# Mutating a nanobody against an Lcl C-terminal domain-containing protein

The target is an Lcl C-terminal domain-containing protein from Bacteroidales.

Target sequence: MDKNIASAMLLRLNKQDQIEALKSIGFTTVNENTPASDIAKYMQWSGTLLDLSLATLRIEDGEQVFFTASEWNSMSANNRSKYIRIGIRLRAECHQFIIAKSDCVDAGGNKTFKWGGYGTDLRGLKNYGSGNQGLYDTFDGKENTDVIIETLAGVKDTQGTVGAPAAEVARAYKACTLESDGIEDTTVWNLPALGELMLMAKYKTEINELITSMFGNQNIFTNDWYWSSTEYDASSSWGVIFNNGSVSTNHRQVAGRVRPLAAINTLSL

Starting nanobody, numbered sequentially along the chain: QLQLVESGGGLVQAGGSMRLSCAASRNIENFLMGWHRQAPGKQRELVAKILLFFPFYADSVKGRFTISRDNTKNTVYLQMNSLKVEDTAVYYCAAVDDEEELKYWGQGTQVTVSS

Predicted starting complex, target first:
Amino acid sequence: MDKNIASAMLLRLNKQDQIEALKSIGFTTVNENTPASDIAKYMQWSGTLLDLSLATLRIEDGEQVFFTASEWNSMSANNRSKYIRIGIRLRAECHQFIIAKSDCVDAGGNKTFKWGGYGTDLRGLKNYGSGNQGLYDTFDGKENTDVIIETLAGVKDTQGTVGAPAAEVARAYKACTLESDGIEDTTVWNLPALGELMLMAKYKTEINELITSMFGNQNIFTNDWYWSSTEYDASSSWGVIFNNGSVSTNHRQVAGRVRPLAAINTLSL
Amino acid sequence: QLQLVESGGGLVQAGGSMRLSCAASRNIENFLMGWHRQAPGKQRELVAKILLFFPFYADSVKGRFTISRDNTKNTVYLQMNSLKVEDTAVYYCAAVDDEEELKYWGQGTQVTVSS
Repeated sequence: MDKNIASAMLLRLNKQDQIEALKSIGFTTVNENTPASDIAKYMQWSGTLLDLSLATLRIEDGEQVFFTASEWNSMSANNRSKYIRIGIRLRAECHQFIIAKSDCVDAGGNKTFKWGGYGTDLRGLKNYGSGNQGLYDTFDGKENTDVIIETLAGVKDTQGTVGAPAAEVARAYKACTLESDGIEDTTVWNLPALGELMLMAKYKTEINELITSMFGNQNIFTNDWYWSSTEYDASSSWGVIFNNGSVSTNHRQVAGRVRPLAAINTLSL
Repeated sequence: QLQLVESGGGLVQAGGSMRLSCAASRNIENFLMGWHRQAPGKQRELVAKILLFFPFYADSVKGRFTISRDNTKNTVYLQMNSLKVEDTAVYYCAAVDDEEELKYWGQGTQVTVSS
């Protein structure tokens, strides 16, 4: 068994089972507060394997189902009609998540969103300065999105922005609807943390190739500024310019693009 | 499609031992495999599961039961030692696939522990 595949399978268990497994092989100090990135390092990943698959929801029961492009293209039209394509599953570098099939667009057709909360240091988030160790190991987009929305909901900042438009539009994202597709999207979509967004930018070419074939070229990552959920300070937050993958900060008043991500469901018996 | 067939059940006296086997119809290396049991009038409960080489147990069986797998034979085992009357149940082999999240069940094998 490839160590990268074995580690990806173990990370699909709930946190308690992951801790139990690691303790059984000698990592006795791990606990429920140990970050996922540290758990992945304990698995001693030996290579960088990119694994991209189509992510779908099965219409019958709403479960996540993944297919390689080859598997999907080999299916009959009748079998494909049992699934709604929602995005791309990325497995790379000890991490796995679902990338939404498209950028966020609000009801008014706006494609860029302010971060929100200008002047507010969010107490539930860590601030990452340019020299901070761990800045590039930020894979906590769901947790960040929860805190950002909870803290800023309905709050008007000193620049007139209400709430947290970027995080809110990510959470509100729907890849499918009952009316249009026969199933409601129950996926929990989030604003990516910086490390998650950087991983997407690293593999942008491969991701955009699969998006083009599965969803059309209009849905690819563009050469624009994309917001992360990672806070720099009370005035600025981190993001990535996708034309070259440059990591930088911008003032929270800047409107940027949002590409949501979702967790892969835990595996249970 | 995955088919699971349990064997090894039967009658045993309290304090005794028994080994259950679950033969799978294909390679199970990428599956979370396990055993559930259902006593009369009770809900089905997880007894043990194994992912890769990591076993996990319900508190009620820790130290008495051992789950293991042989991927070359596509088989999962449950070694049950120090059996108690409350271990009496139908035991079911179960599997779930990483890609499809489908759960597969065997037909079950009866284990009866007499006092």

All structures and binding effects here are computed, not measured, and may be mistaken.

## 1. L52W+F54I

Bottom line on L52W+F54I: predicted binding is essentially unaffected. In the binder's CDR2, Trp52 rests against target Met1 and Ala6, as leucine does. Ile54 keeps target Leu10 and Ala21 but loses Ile25, while binder Lys62 gains a salt bridge to target Glu20. This patch seems to tolerate other hydrophobic shapes. The template, our best design so far, stays unchanged.

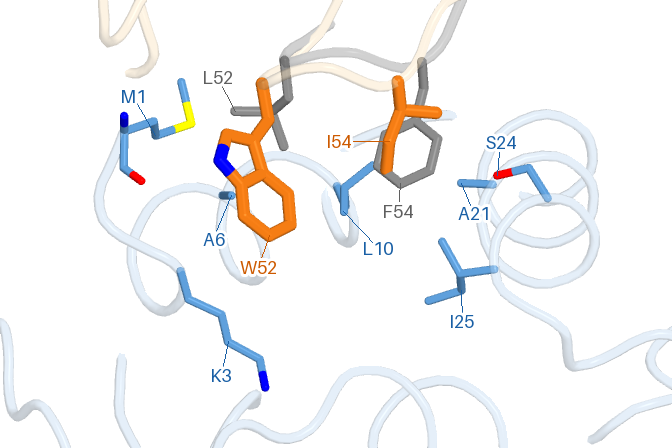
L52W+F54I, with old side chains gray, new ones orange, and target residues including Met1, Ala6, Leu10 and Ile25 blue. The close-ups each come from a single predicted structure, whose polar contacts are dashed; only those that persist from model to model count as bonds in the text.

## 2. N30T+V96Y

Here N30T+V96Y is examined, and predicted binding is diminished. In the template, Asn30 only grazes the target, whereas Val96 lies against target Leu267 and Leu269. The variant cannot be placed reliably. Tyrosine may crowd those leucines, though neither mutation is tested alone.

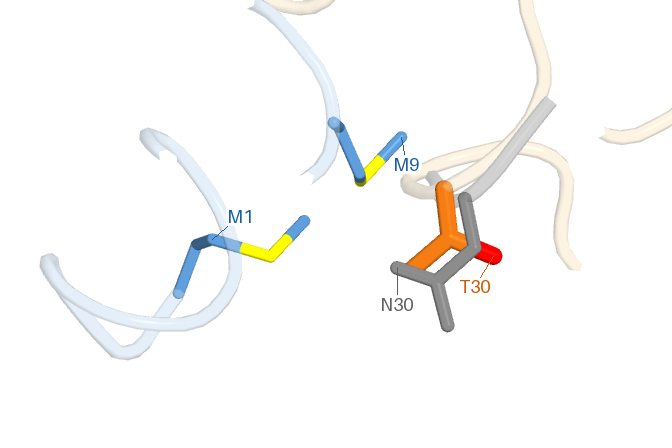
N30T overlaid on the template's pose, near target Met1 and Met9.

## 3. L32V+E101K

Relative to the template, L32V+E101K makes the modelled interaction weaker. Binder Leu32 normally covers the target's tail, Leu267 to Leu269, and binder Glu101 pairs with target Arg12. Without a dependable structure, we can only suspect that valine falls short or that lysine repels the arginine.

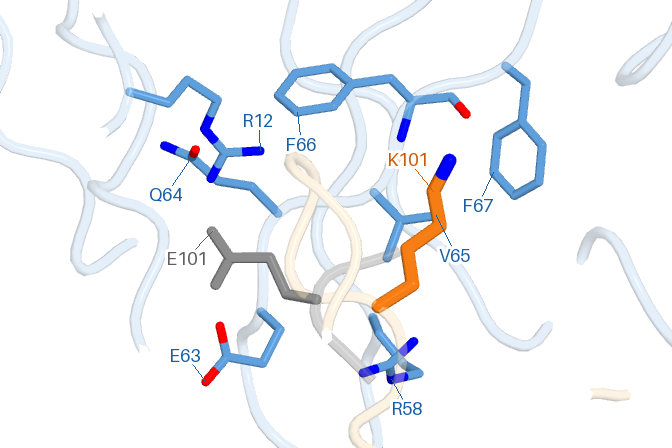
E101K overlaid on the template's pose, near target Arg12, Arg58 and Glu63.

## 4. E99P

Bottom line on E99P: poorer predicted binding. The template's Glu99, in CDR3, forms salt bridges with target Arg89 and Arg91 and a backbone hydrogen bond with target Phe66. The variant's placement is uncertain, but proline has neither a charge nor a backbone NH, so it probably cannot take over these roles.

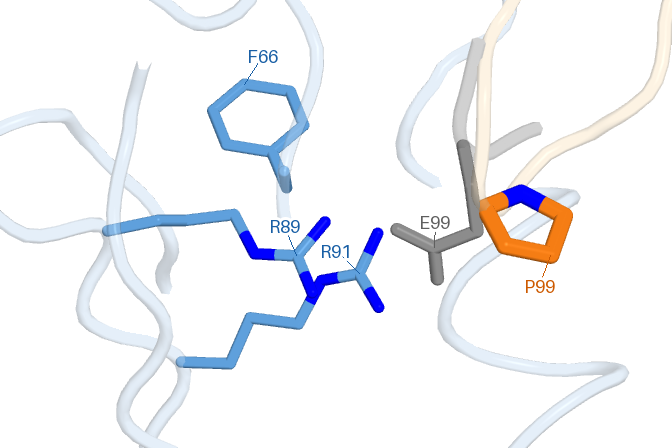
E99P beside target Phe66, Arg89 and Arg91.

## 5. N30D+F56H

Here we examine N30D+F56H, which greatly diminishes predicted binding. Binder Asn30 is peripheral, while binder Phe56 lies across target Leu13, Asp17, Glu20 and Ala21. No clear binding arrangement emerges. The smaller, more polar histidine may cover this surface poorly, although the added aspartate could also contribute.

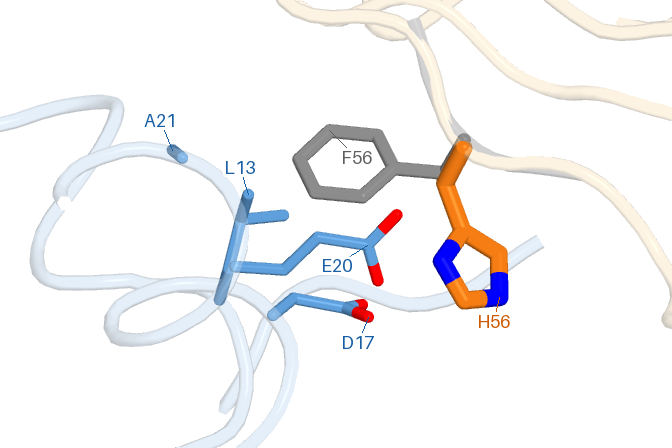
F56H overlaid on the template's pose, near target Leu13, Asp17, Glu20 and Ala21.

## 6. V96L+E101N

Relative to the template, V96L+E101N makes the predicted interaction stronger. Binder Glu101 pairs with target Arg12 but also sits near the negative Glu63. Neutral Asn101 gives up that salt bridge and hydrogen-bonds to Glu63 and, through its backbone, to target Arg58. Binder Leu96 keeps only target Leu267, and binder Lys103 gains a hydrogen bond to the backbone of target Ser268. Relief of charge repulsion is a plausible explanation. Both mutations enter the template.

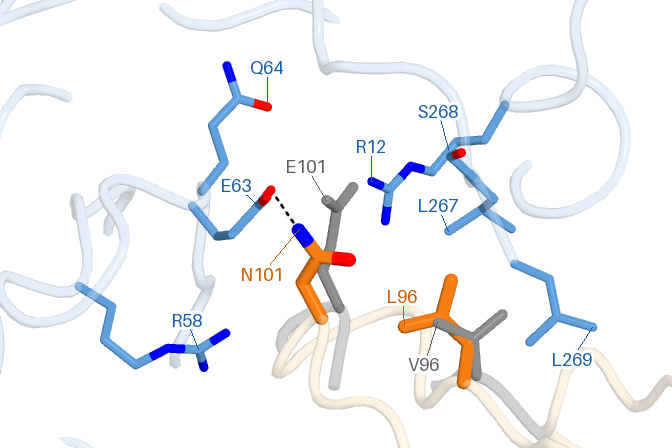
V96L+E101N with target Arg12, Arg58, Glu63 and Leu267.

## 7. A95S+L96V+E100S

Bottom line on A95S+L96V+E100S: improved predicted binding. The restored Val96 touches both target Leu267 and Leu269, while binder position 95 stays marginal. Ser100 trades a backbone hydrogen bond to target Arg58 for one to the backbone of Phe66. Binder Glu99 loses its own bond to Phe66 and its salt bridge to target Arg89. The loop may fit better in this shifted arrangement, and all three mutations are kept.

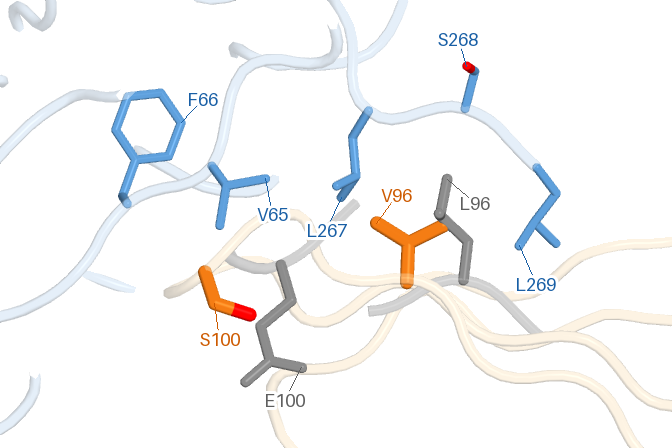
L96V+E100S with target Phe66, Leu267 and Leu269.

## 8. E29I+E99P

Here E29I+E99P is examined, and predicted binding is enhanced. Ile29 keeps the contact with target Met1, now with a nonpolar side chain. Pro99 leans against target Arg89, replacing a backbone hydrogen bond. Compare step 4: binder Ser100 now holds target Phe66, so proline may have less to disrupt, although Ile29 could instead supply the gain. Both join the template.

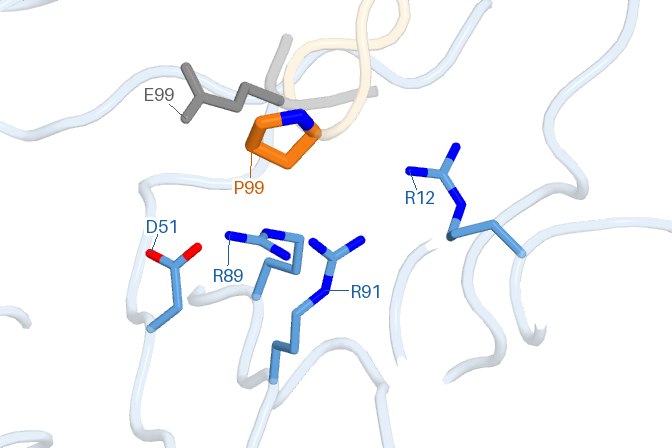
E99P among target Arg12, Asp51, Arg89 and Arg91.

## 9. S95V+L102M

Relative to the template, S95V+L102M makes the modelled interaction much weaker. Val95, like serine, only brushes target Leu269, but Met102 loses leucine's contact with target Val65. Binder Pro99 and Ser100 also lose their holds on target Arg89 and Phe66, suggesting that the pair unsettles CDR3.

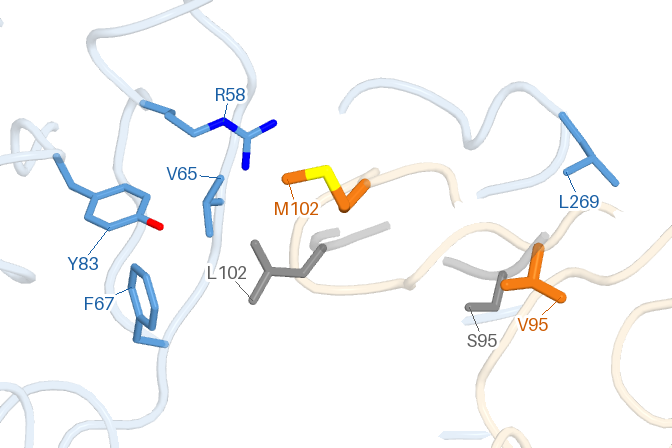
S95V+L102M with target Arg58, Val65 and Leu269.

## 10. D98M+K103L

Bottom line on D98M+K103L: far poorer predicted binding. The template's Asp98 forms salt bridges with target Arg12 and Arg91, and its Lys103 hydrogen-bonds to the backbone of target Ser268. The variant has no trustworthy pose, but nonpolar side chains can make neither interaction, which probably explains the loss.

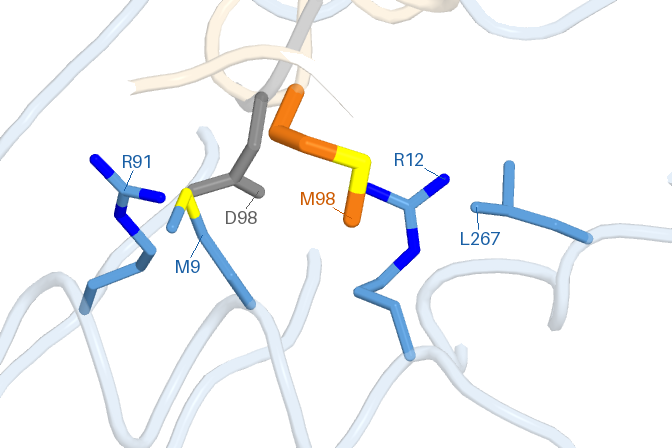
D98M with target Met9, Arg12, Arg91 and Leu267.

## 11. L32V

Here we examine L32V alone, and it sharply diminishes predicted binding. Binder Leu32 spans target Leu267, Ser268 and Leu269, whereas valine reaches only Leu269. Being hydrophobic is apparently not enough: the side chain also needs leucine's reach. This mutation may account for the loss in step 3 too.

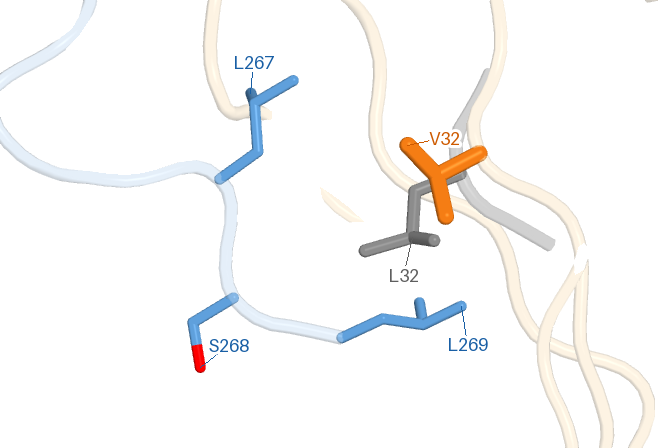
L32V beside target Leu267, Ser268 and Leu269.

## 12. P99S+S100T

Relative to the template, P99S+S100T makes the predicted interaction neither clearly stronger nor weaker. Ser99 exchanges proline's packing for a backbone hydrogen bond to target Arg89, and Thr100 preserves the backbone bond to target Phe66. Main-chain contacts can plausibly survive such modest side-chain swaps. The template keeps Pro99 and Ser100.

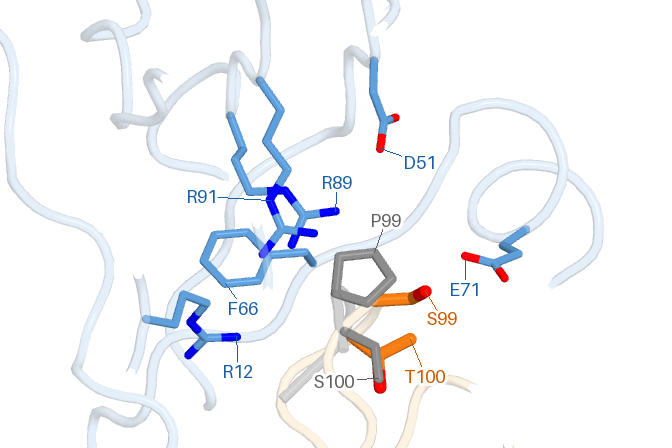
P99S+S100T with target Arg12, Phe66 and Arg89.

## 13. F31A

Bottom line on F31A: improved predicted binding. Both phenylalanine and alanine make only glancing contact with target Met9, so local contacts do not explain the result. Binder Pro99 gains a backbone hydrogen bond to target Arg12, which may reflect an indirect effect on loop shape. Ala31 is carried forward.

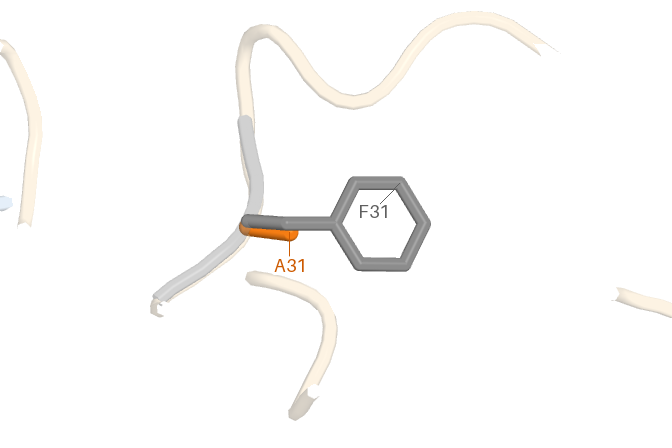
F31A, with no target residue near enough to draw.

## 14. L32V+F56S

Here L32V+F56S is examined, and predicted binding is greatly diminished. In the template, Leu32 holds the target's tail and Phe56 covers target Leu13, Asp17 and Glu20. The variant cannot be positioned with confidence. Both patches probably lose packing, but L32V is so costly alone that serine's share is unknown.

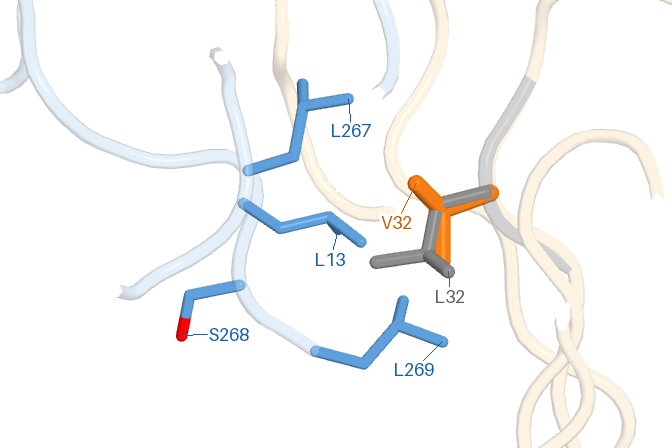
L32V overlaid on the template's pose, near target Leu13, Leu267, Ser268 and Leu269.

## 15. F56Y+S100T

Relative to the template, F56Y+S100T makes the computed interaction much weaker. No reliable pose shows why. Since Thr100 is tolerated in step 12, keeping the bond to target Phe66, suspicion falls on Tyr56, whose hydroxyl may fit poorly against target Leu13, Asp17 and Glu20. However, threonine now follows binder Pro99 instead of serine and could behave differently.

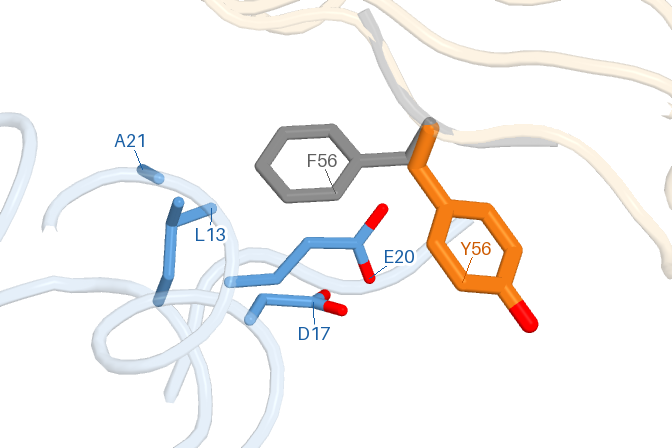
F56Y overlaid on the template's pose, near target Leu13, Asp17, Glu20 and Ala21.

## 16. V96Y+S100W

Bottom line on V96Y+S100W: far poorer predicted binding. Large aromatics replace binder Val96, next to target Leu267 and Leu269, and binder Ser100, bonded to target Phe66. The variant's geometry is unresolved, but crowding at either site is plausible, and Tyr96 also accompanies the loss in step 2.

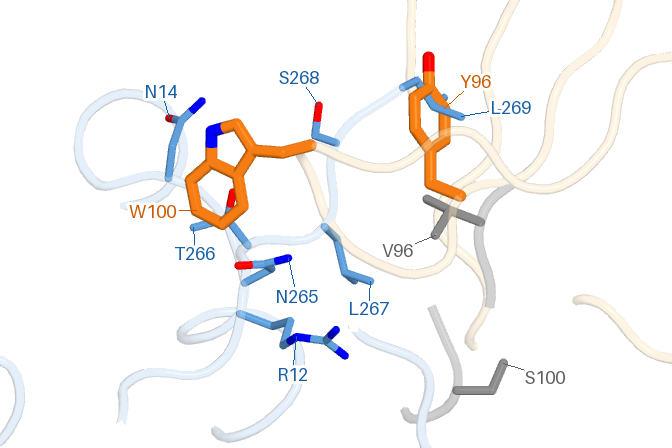
V96Y+S100W overlaid on the template's pose, near target Arg12, Leu267 and Leu269.

## 17. D98L+S100W

Here we examine D98L+S100W, which sharply diminishes predicted binding. Leu98 retains aspartate's contacts with target Met9 and Leu267 but loses the salt bridges to Arg12 and Arg91. Trp100 reaches target Phe67 and Arg58 but gives up the backbone bond to Phe66. The new contacts apparently cannot replace these polar anchors, though the two mutations' effects cannot be separated.

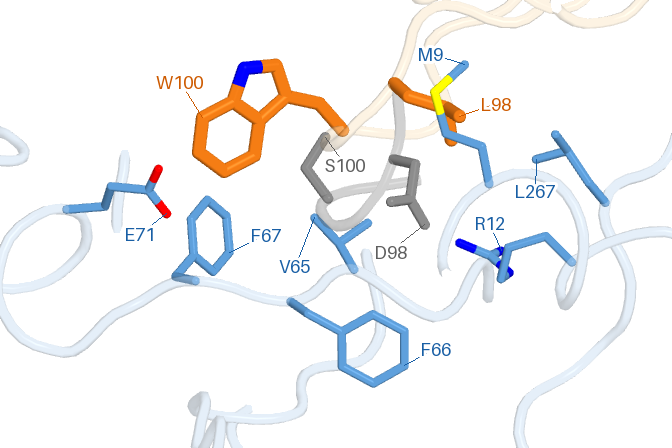
D98L+S100W with target Met9, Arg12, Phe66, Phe67 and Leu267.

## What this target wants from a binder

The best design is the template from step 13. It differs from the start by E29I+F31A+A95S+E99P+E100S+E101N and is predicted to bind far better.

Its sequence: QLQLVESGGGLVQAGGSMRLSCAASRNIINALMGWHRQAPGKQRELVAKILLFFPFYADSVKGRFTISRDNTKNTVYLQMNSLKVEDTAVYYCASVDDPSNLKYWGQGTQVTVSS

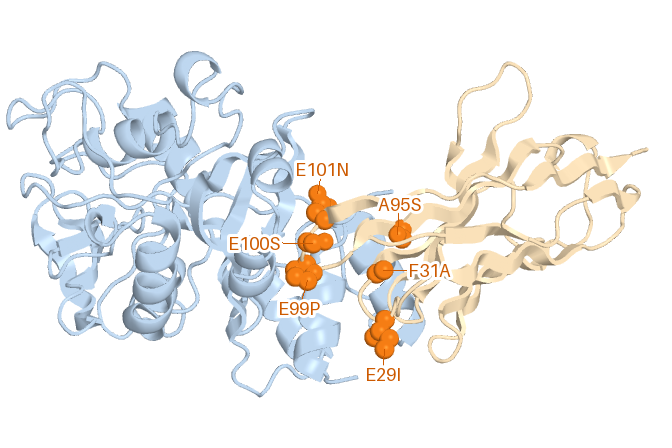
The final complex, with the target pale blue, the binder pale orange, and side chains that differ from the start as orange spheres.

The predictions favor well-fitted hydrophobic side chains on two target surfaces. Against the tail, they favor binder Leu32 and a compact aliphatic residue such as Val96. The evidence is clearest at position 32, where shortening alone is very costly. Against the target's N-terminal helical region, they favor binder Phe56, supported by nonpolar residues at 29, 51, 52 and 54, with some freedom of shape at the last two.

In the binder's CDR3, the predictions favor a negative Asp98 facing target Arg12 and Arg91, a small residue at 100 whose backbone pairs with target Phe66, and a neutral Asn101 beside target Glu63. Binder Leu102 against target Val65 and binder Lys103 at target Ser268 complete the arrangement. Alanine is preferred to phenylalanine at binder position 31, while proline at 99 appears to depend on its neighbors.

In the binder, the predictions argue against shortening Leu32 and, on the less direct evidence of paired mutations, against making position 56 more polar, removing the charge at 98, or placing bulky aromatics at 96 or 100.